# Substitutions in an antibody Fv directed at nuclear transport factor 2

Target, nuclear transport factor 2 from Ciliophora: MADFNSVGLQFVQYYYNQFQVNRAELTNLFTDQSMLSFEGEHFRGTQQIIQKFQSLGMQKISHQIVTHDVQPSSTPGGIIIFVTGLLKMDEDAPMKFTQVFHLNQTPSGSYYVHNTVFRLNLG

Starting Fv, heavy (HC) and light (LC) variable domains: VH: QVQLVQSGAEVKKPGSSVKVSCKASGGTFSSFILSWVRQAPGQGLEWMGGIIIALGITNYAQKFQGRVTITADESTSTAYMELSSLRSEDTAVYYCARNLLRLPSLALDVWGQGTTVTVSS VL: QSVLTQPPSVSEAPRQRVTISCSGSSSNIGSNDVNWYQQLPGKAPKLLIYYNDDRPSGVSDRFSGSKSGTSASLAISGLQSEDEADYYCAAWDNSLREGVFGGGTQLTVL

In silico complex, binder last:
């Protein structure tokens, strides 16, 4: 049990830190089979996903993680992560967001993102 | 309860490589974040790099980029640091240490005993 | 040259209080937590303070940390001879994308 929670925490901290300071490094977390849903738009594979992240164009973005929940998935070694938090762009007021990740393992045992879904909590 | 035990002292010639091991006991090795830190004689501490074992992600200080490789073997609960193209200024004590889990942080709560590497002709 | 600047040495009498400064920049101390290490002669470093001001279990409350802006301080009260050691501050640097240490401060208890 501590293993899944520890991996989930490490992933969440790494993911959002890199999103803020060096989005290109997130390339290493995705595969050709990965899928992102971002506010209802779908992106498939590392190239489309990273291009979407780069297109956001914000000068300064920060995340404050409020909660995270981690569960093993039915896929052997797979992990589901549910995140709630606050997103701040430049000097704008913070907005609530929710993001879900499904992590799988590569053949070498490293975790990667198979699915992620991002939503602003607007209503 | 977590302990890190490193391999023994090494004497190396310039131009060669050294590979230092760091075996963990206690805790869950696959969930560890490990750093490597060195200290030349009479000098301060210098961060070399680290590994997030669960994610397979390594990060290296710019000074060592291209010469250092950090790996982990989960089946033996052992991490390794290999430094190539050794020079006399690489003479130092090399430490492995466990990061606390909040990132980014340099909070290293468990340290190995250190491995002395001497580079001389 | 160390990215984080510490005085090379400090000294103070027994039972007194000493502070050790650590000066950085917006990319390290200004953005990230500061950690402090004690290193006794011939020993591995020991985590003394983490996340600016937290103490690990087993570290005396005579040790305290603080951070303001791009600078941090380690305070040691009630100085004892066993406090003679080298002390290092450390932080992550966002611009370099690596961990950085101060140059170390040698504490002498006179």
């Amino acid at each position: 049990m501590a293993d899944f929670n520890s991996v989930g925490l490490q992933f969440v901290q790494y993911y959002y830190n890199q999103f803020q300071v060096n989005r290109a490094e997130l390339t290493n977390l995705f595969t050709d089979q990965s899928m992102l849903s971002f506010e209802g738009e779908h992106f498939r594979g590392t190239q489309q996903i990273i291009q979407k992240f780069q297109s956001l164009g914000m000068q300064k973005i920060s995340h404050q993680i409020v909660t995270h929940d981690v569960q093993p998935s039915s896929t052997p070694g797979g992990i589901i992560i549910f995140v709630t938090g606050l997103l701040k762009m430049d000097e704008d007021a913070p907005m609530k967001f929710t993001q879900v990740f499904h992590l799988n393992q590569t053949p070498s045992g490293s975790y990667y993102v198979h699915n992620t879904v991002f939503r602003l909590n607007l209503g | 309860q977590v302990q890190l035990v490193q391999s023994g002292a090494e004497v190396k010639k310039p131009g060669s490589s050294v590979k230092v091991s760091c075996k963990a006991s206690g805790g869950t090795f696959s969930s560890f974040i490990l750093s490597w830190v060195r200290q030349a004689p009479g000098q301060g501490l210098e961060w070399m790099g680290g590994i997030i074992i669960a994610l397979g992600i390594t990060n290296y200080a710019q000074k060592f980029q291209g010469r250092v490789t950090i790996t982990a073997d989960e089946s033996t609960s052992t991490a390794y640091m290999e430094l190539s193209s050794l020079r006399s200024e690489d003479t130092a004590v090399y430490y492995c240490a466990r990061n606390l889990l909040r990132l980014p942080s340099l909070a290293l709560d468990v340290w190995g005993q250190g491995t002395t590497v001497t580079v001389s002709s | 040259q160390s990215v984080l600047t510490q005085p090379p040495s400090v000294s103070e009498a027994p039972r007194q209080r000493v502070t050790i400064s650590c000066s950085g920049s917006s990319s390290n101390i200004g953005s990230n937590d500061v950690n402090w290490y004690q290193q006794l002669p011939g020993k591995a470093p020991k985590l003394l303070i983490y996340y600016n001001d937290d103490r690990p279990s087993g570290v005396s409350d005579r040790f305290s940390g603080s951070k303001s802006g791009t600078s941090a301080s380690l305070a040691i009260s009630g100085l004892q001879s066993e406090d003679e050691a080298d002390y290092y501050c450390a932080a992550w640097d966002n611009s370099l994308r690596e961990g950085v240490f101060g140059g170390g401060t040698q504490l002498t208890v006179l």

Numbering is sequential along each chain, and residues without an HC or LC prefix belong to the target. All complexes were modeled, so the structures and binding outcomes are predictions rather than measurements.

The site centered on the helix bearing V7, Q10, F11, Q13, Y14 and N17. HC S31, HC I33 and HC L101 met Q10, while CDR-H2 covered V7, F11 and Y14 and reached Y111 on a strand. HC L103 and HC P104 lay against Q13 and N17, respectively, and LC R97 against N22. Each trial was compared with the baseline, the best design up to that point.

## Trial 1: HC S30K, F32M, I57A and S105N

Predicted affinity increased following HC S30K, F32M, I57A and S105N together. In CDR-H1, HC S30 had lacked a stable contact, whereas the longer lysine hydrogen-bonded to the G109 backbone and rested against Y111. HC A57 retained the contact with Y14, and HC I52 gained one with Q10. HC position 32 still only grazed Q10, and HC position 105 remained unengaged. This trial could not apportion the credit, and all four substitutions entered the baseline.

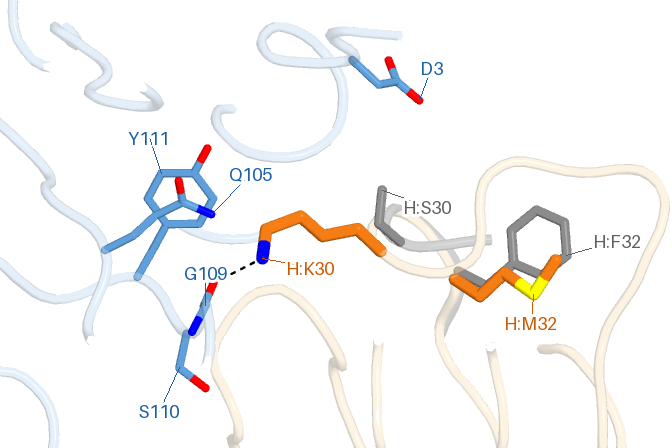
HC S30K and F32M near D3, Q105, G109, S110 and Y111, with old side chains in gray, new ones in orange and target residues in blue. In every panel, a dashed line is a polar contact in that particular model; the text counts only contacts that most of the models share.

## Trial 2: HC L103V

In the model, HC L103V seemed to favor complex formation. This CDR-H3 position kept its backbone hydrogen bond to Q13, and valine added packing against Q13 and Y14, although HC L101 lost a backbone hydrogen bond to Q13. The shorter, branched side chain may have fitted the helix more closely. It was carried forward.

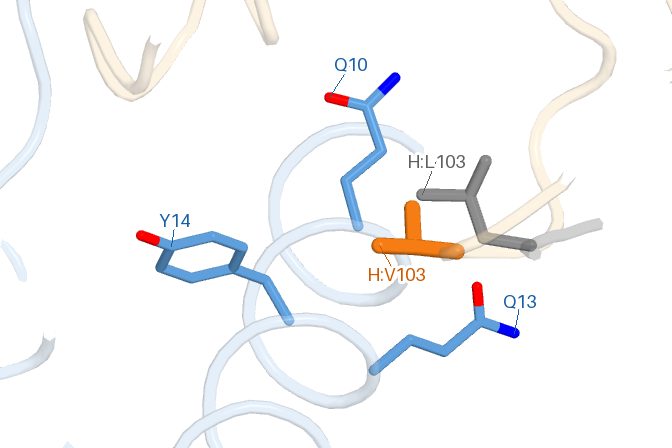
HC L103V beside Q10, Q13 and Y14.

## Trial 3: HC A54T

With HC A54T, the baseline was predicted to remain by far the better binder. The CDR-H2 alanine had touched V7 and formed a backbone-to-backbone hydrogen bond with Y111, but the variant could not be placed reliably. So close an approach probably left little room for a larger, partly polar side chain.

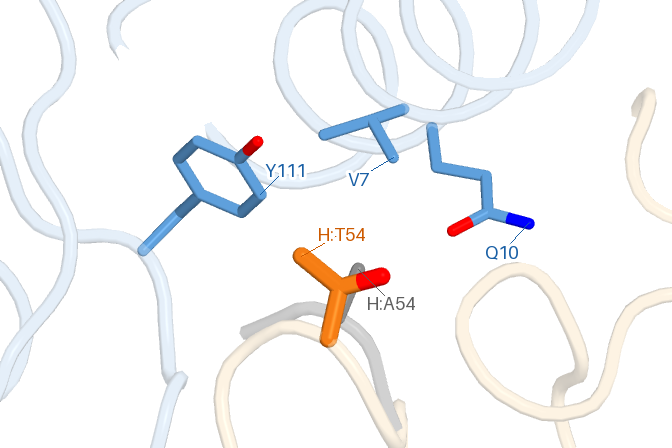
HC A54T, overlaid on the earlier pose, with V7, Q10 and Y111.

## Trial 4: HC L101P

HC L101P was computed to be beneficial for binding. Leucine had packed against Q10, whereas proline only brushed Q10 and Q13, and HC V103 now reached Q10. Because proline restricts the backbone, it may have held CDR-H3 in a shape that presented the valine well. It joined the baseline.

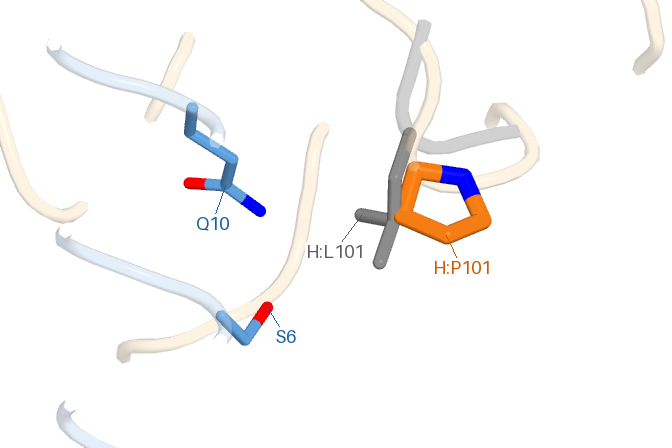
HC L101P near S6 and Q10.

## Trial 5: HC R102L

HC R102L amounted to a large predicted loss for binding. The CDR-H3 arginine had made only marginal contact with Q13, yet the leucine variant had no dependable binding mode. The contacts did not explain this, although a role in loop shape or charge was possible. Arginine was retained.

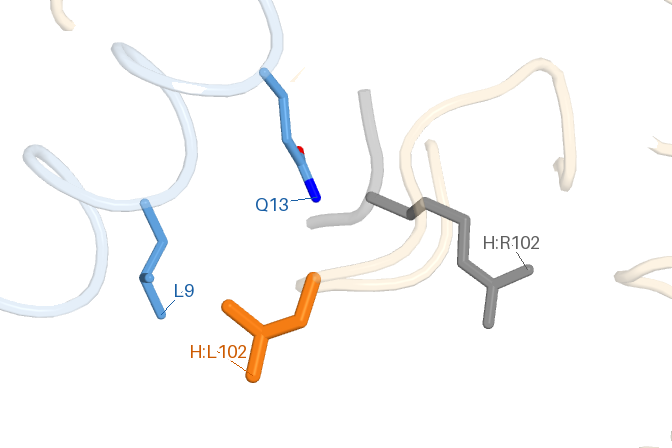
HC R102L near L9 and Q13.

## Trial 6: HC L55Y

The HC L55Y substitution sharply reduced predicted affinity. The CDR-H2 leucine had nestled against F11 and Y14, and no convincing complex emerged with tyrosine. Its rigid ring and hydroxyl were probably a poor match for the space between these aromatic residues, and leucine stayed.

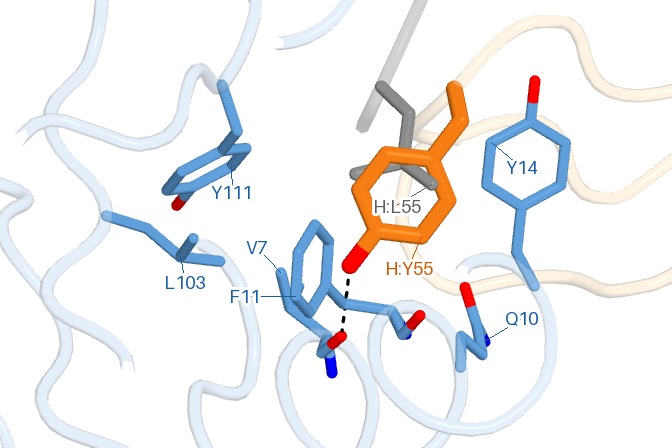
HC L55Y among target residues V7, Q10, F11, Y14, L103 and Y111.

## Trial 7: HC T58D

Predicted affinity was roughly maintained following HC T58D. Both threonine and aspartate made only glancing contact with E25, suggesting that this CDR-H2 position was too peripheral for the added negative charge to matter. The baseline was unchanged.

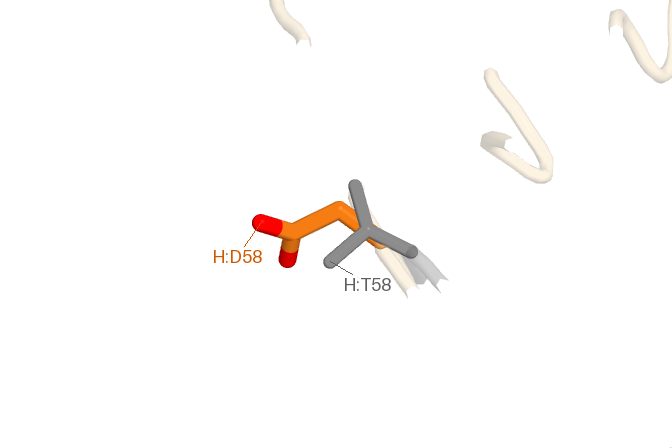
HC T58D, with no target residue close enough to be drawn.

## Trial 8: HC I33Q

Relative to the baseline, HC I33Q appeared to favor the modeled complex. The CDR-H1 isoleucine had simply packed against Q10, while glutamine preserved that contact and added a hydrogen bond. An amide can both donate and accept hydrogen bonds, which plausibly made it the better partner for the amide of Q10. The substitution was adopted.

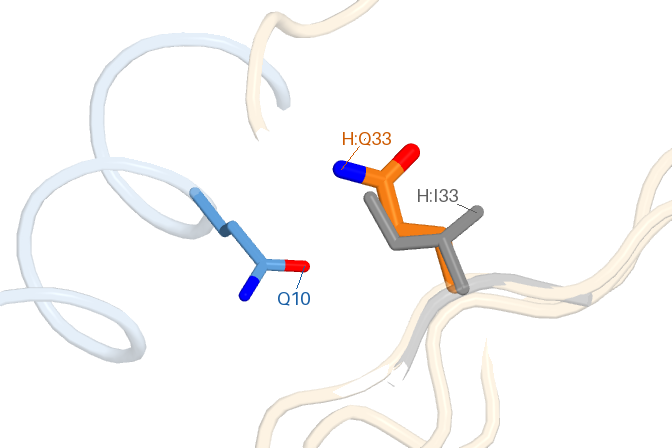
HC I33Q beside Q10.

## Trial 9: HC K30Y

With HC K30Y, the baseline was expected to remain the better binder. Tyrosine kept the hydrogen bond to the G109 backbone and the contact with Y111. It also packed against G109 and hydrogen-bonded to Q105, but lost the contact that lysine had by then made with A2. That contact, or the charge and flexibility of lysine, may have been worth more than the additions.

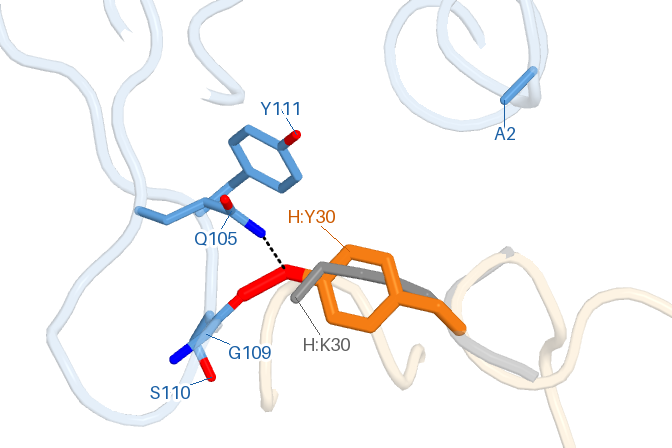
HC K30Y with A2, Q105, G109, S110 and Y111.

## Trial 10: HC V103D

HC V103D was predicted to be highly detrimental to binding. Valine had lain against Q10, Q13 and Y14 while its backbone bonded to Q13, whereas the aspartate variant yielded no trustworthy placement. Shielding a carboxylate from water without a positive partner was probably costly, and valine was kept.

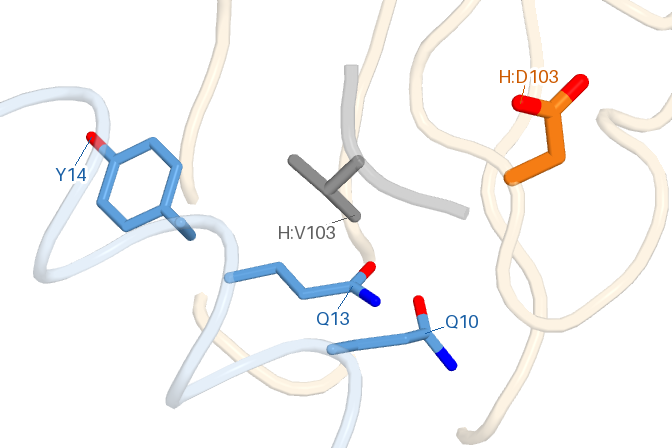
HC V103D, overlaid on the earlier pose, with Q10, Q13 and Y14.

## Trial 11: HC L55T

HC L55T represented a severe loss for modeled binding. Leucine's contacts with F11 and Y14 gave way to an uncertain pose, and the substitution was discarded. As both a smaller and a larger hydroxyl-bearing residue had fared badly, this position appeared to need a nonpolar side chain of about leucine's size.

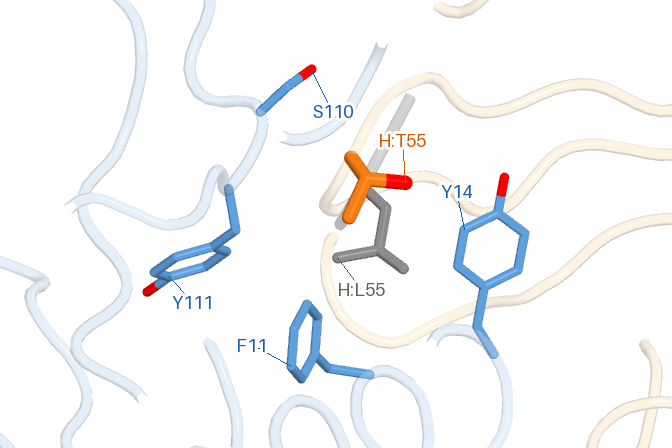
HC L55T, overlaid on the earlier pose, with F11, Y14, S110 and Y111.

## Trial 12: HC V103Q

The HC V103Q substitution greatly reduced computed affinity and was not kept. No reliable arrangement replaced valine's contacts with Q10, Q13 and Y14. Since glutamine is neutral, charge alone could not explain the sensitivity of this position. The results with leucine, aspartate and glutamine together suggested a preference for a compact, nonpolar residue.

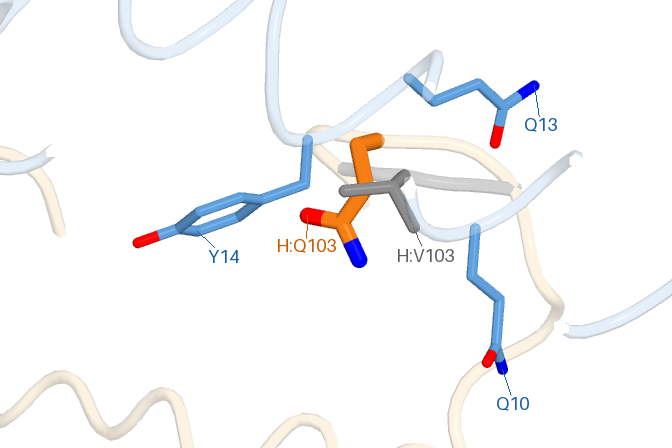
HC V103Q beside Q10, Q13 and Y14.

## Trial 13: HC A57I

Predicted affinity fell steeply following HC A57I, which restored the starting residue. Both side chains packed against Y14, so the contacts alone did not explain the difference, though the bulkier isoleucine may have crowded CDR-H2. Alanine was retained. This reversal suggested that HC I57A had contributed in trial 1, although the background had since changed.

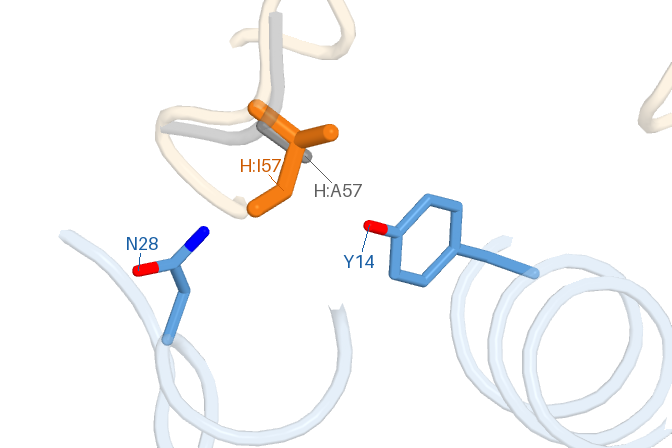
HC A57I near Y14 and N28.

## Trial 14: HC S31T, I52L, G56A and R102H

Together, HC S31T, I52L, G56A and R102H seemed to strongly disfavor the modeled complex and were rejected. HC S31 had hydrogen-bonded to the D3 backbone and, through its own backbone, to Q10. HC I52 had packed against Y14, while HC G56 and HC R102 had skimmed S110 and Q13, respectively. The variant's pose was unresolved, and no single substitution could be blamed.

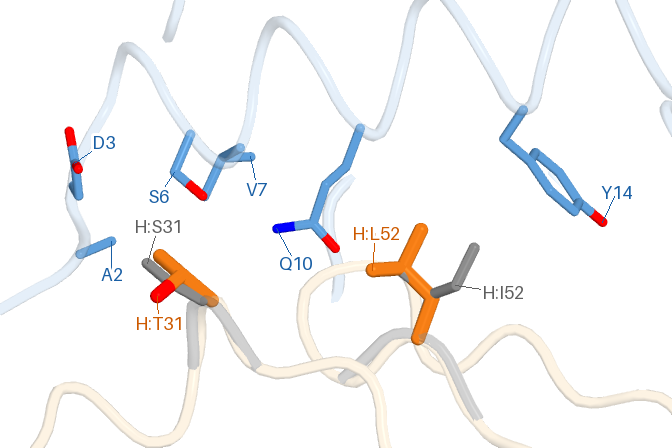
HC S31T and I52L, overlaid on the earlier pose, with A2, D3, S6, V7, Q10 and Y14.

## The resulting design and the preferences of the site

The best design, from trial 8, carried HC S30K, F32M, I33Q, I57A, L101P, L103V and S105N. It had a confidently modeled interface and was predicted to bind far better than the starting Fv.

Its sequence: VH: QVQLVQSGAEVKKPGSSVKVSCKASGGTFKSMQLSWVRQAPGQGLEWMGGIIIALGATNYAQKFQGRVTITADESTSTAYMELSSLRSEDTAVYYCARNLPRVPNLALDVWGQGTTVTVSS VL: QSVLTQPPSVSEAPRQRVTISCSGSSSNIGSNDVNWYQQLPGKAPKLLIYYNDDRPSGVSDRFSGSKSGTSASLAISGLQSEDEADYYCAAWDNSLREGVFGGGTQLTVL

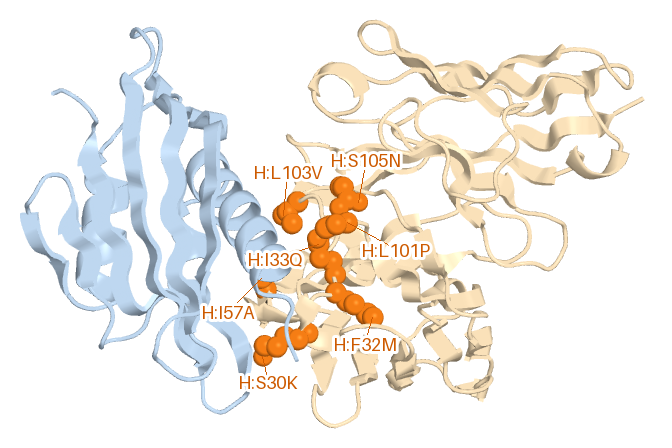
The final complex, with the target in pale blue, the binder in pale orange and side chains that differ from the start as orange spheres.

The predictions favored closely fitted nonpolar residues along the helix: leucine at HC 55 against F11 and Y14, valine at HC 103 against Q10, Q13 and Y14, and alanine at HC 54 and HC 57 against V7 and Y14, respectively. They favored polar partners elsewhere, with glutamine at HC 33 for Q10 and lysine over tyrosine at HC 30 for the G109 backbone. Proline at HC 101 and arginine at HC 102 were preferred despite little direct contact. HC S31, HC I52, HC P104 and LC R97 completed the interface but were not tested individually, and HC 58 tolerated aspartate. The models argued against added bulk at HC 54 or HC 57, polar or charged residues at HC 103, and tyrosine or threonine at HC 55.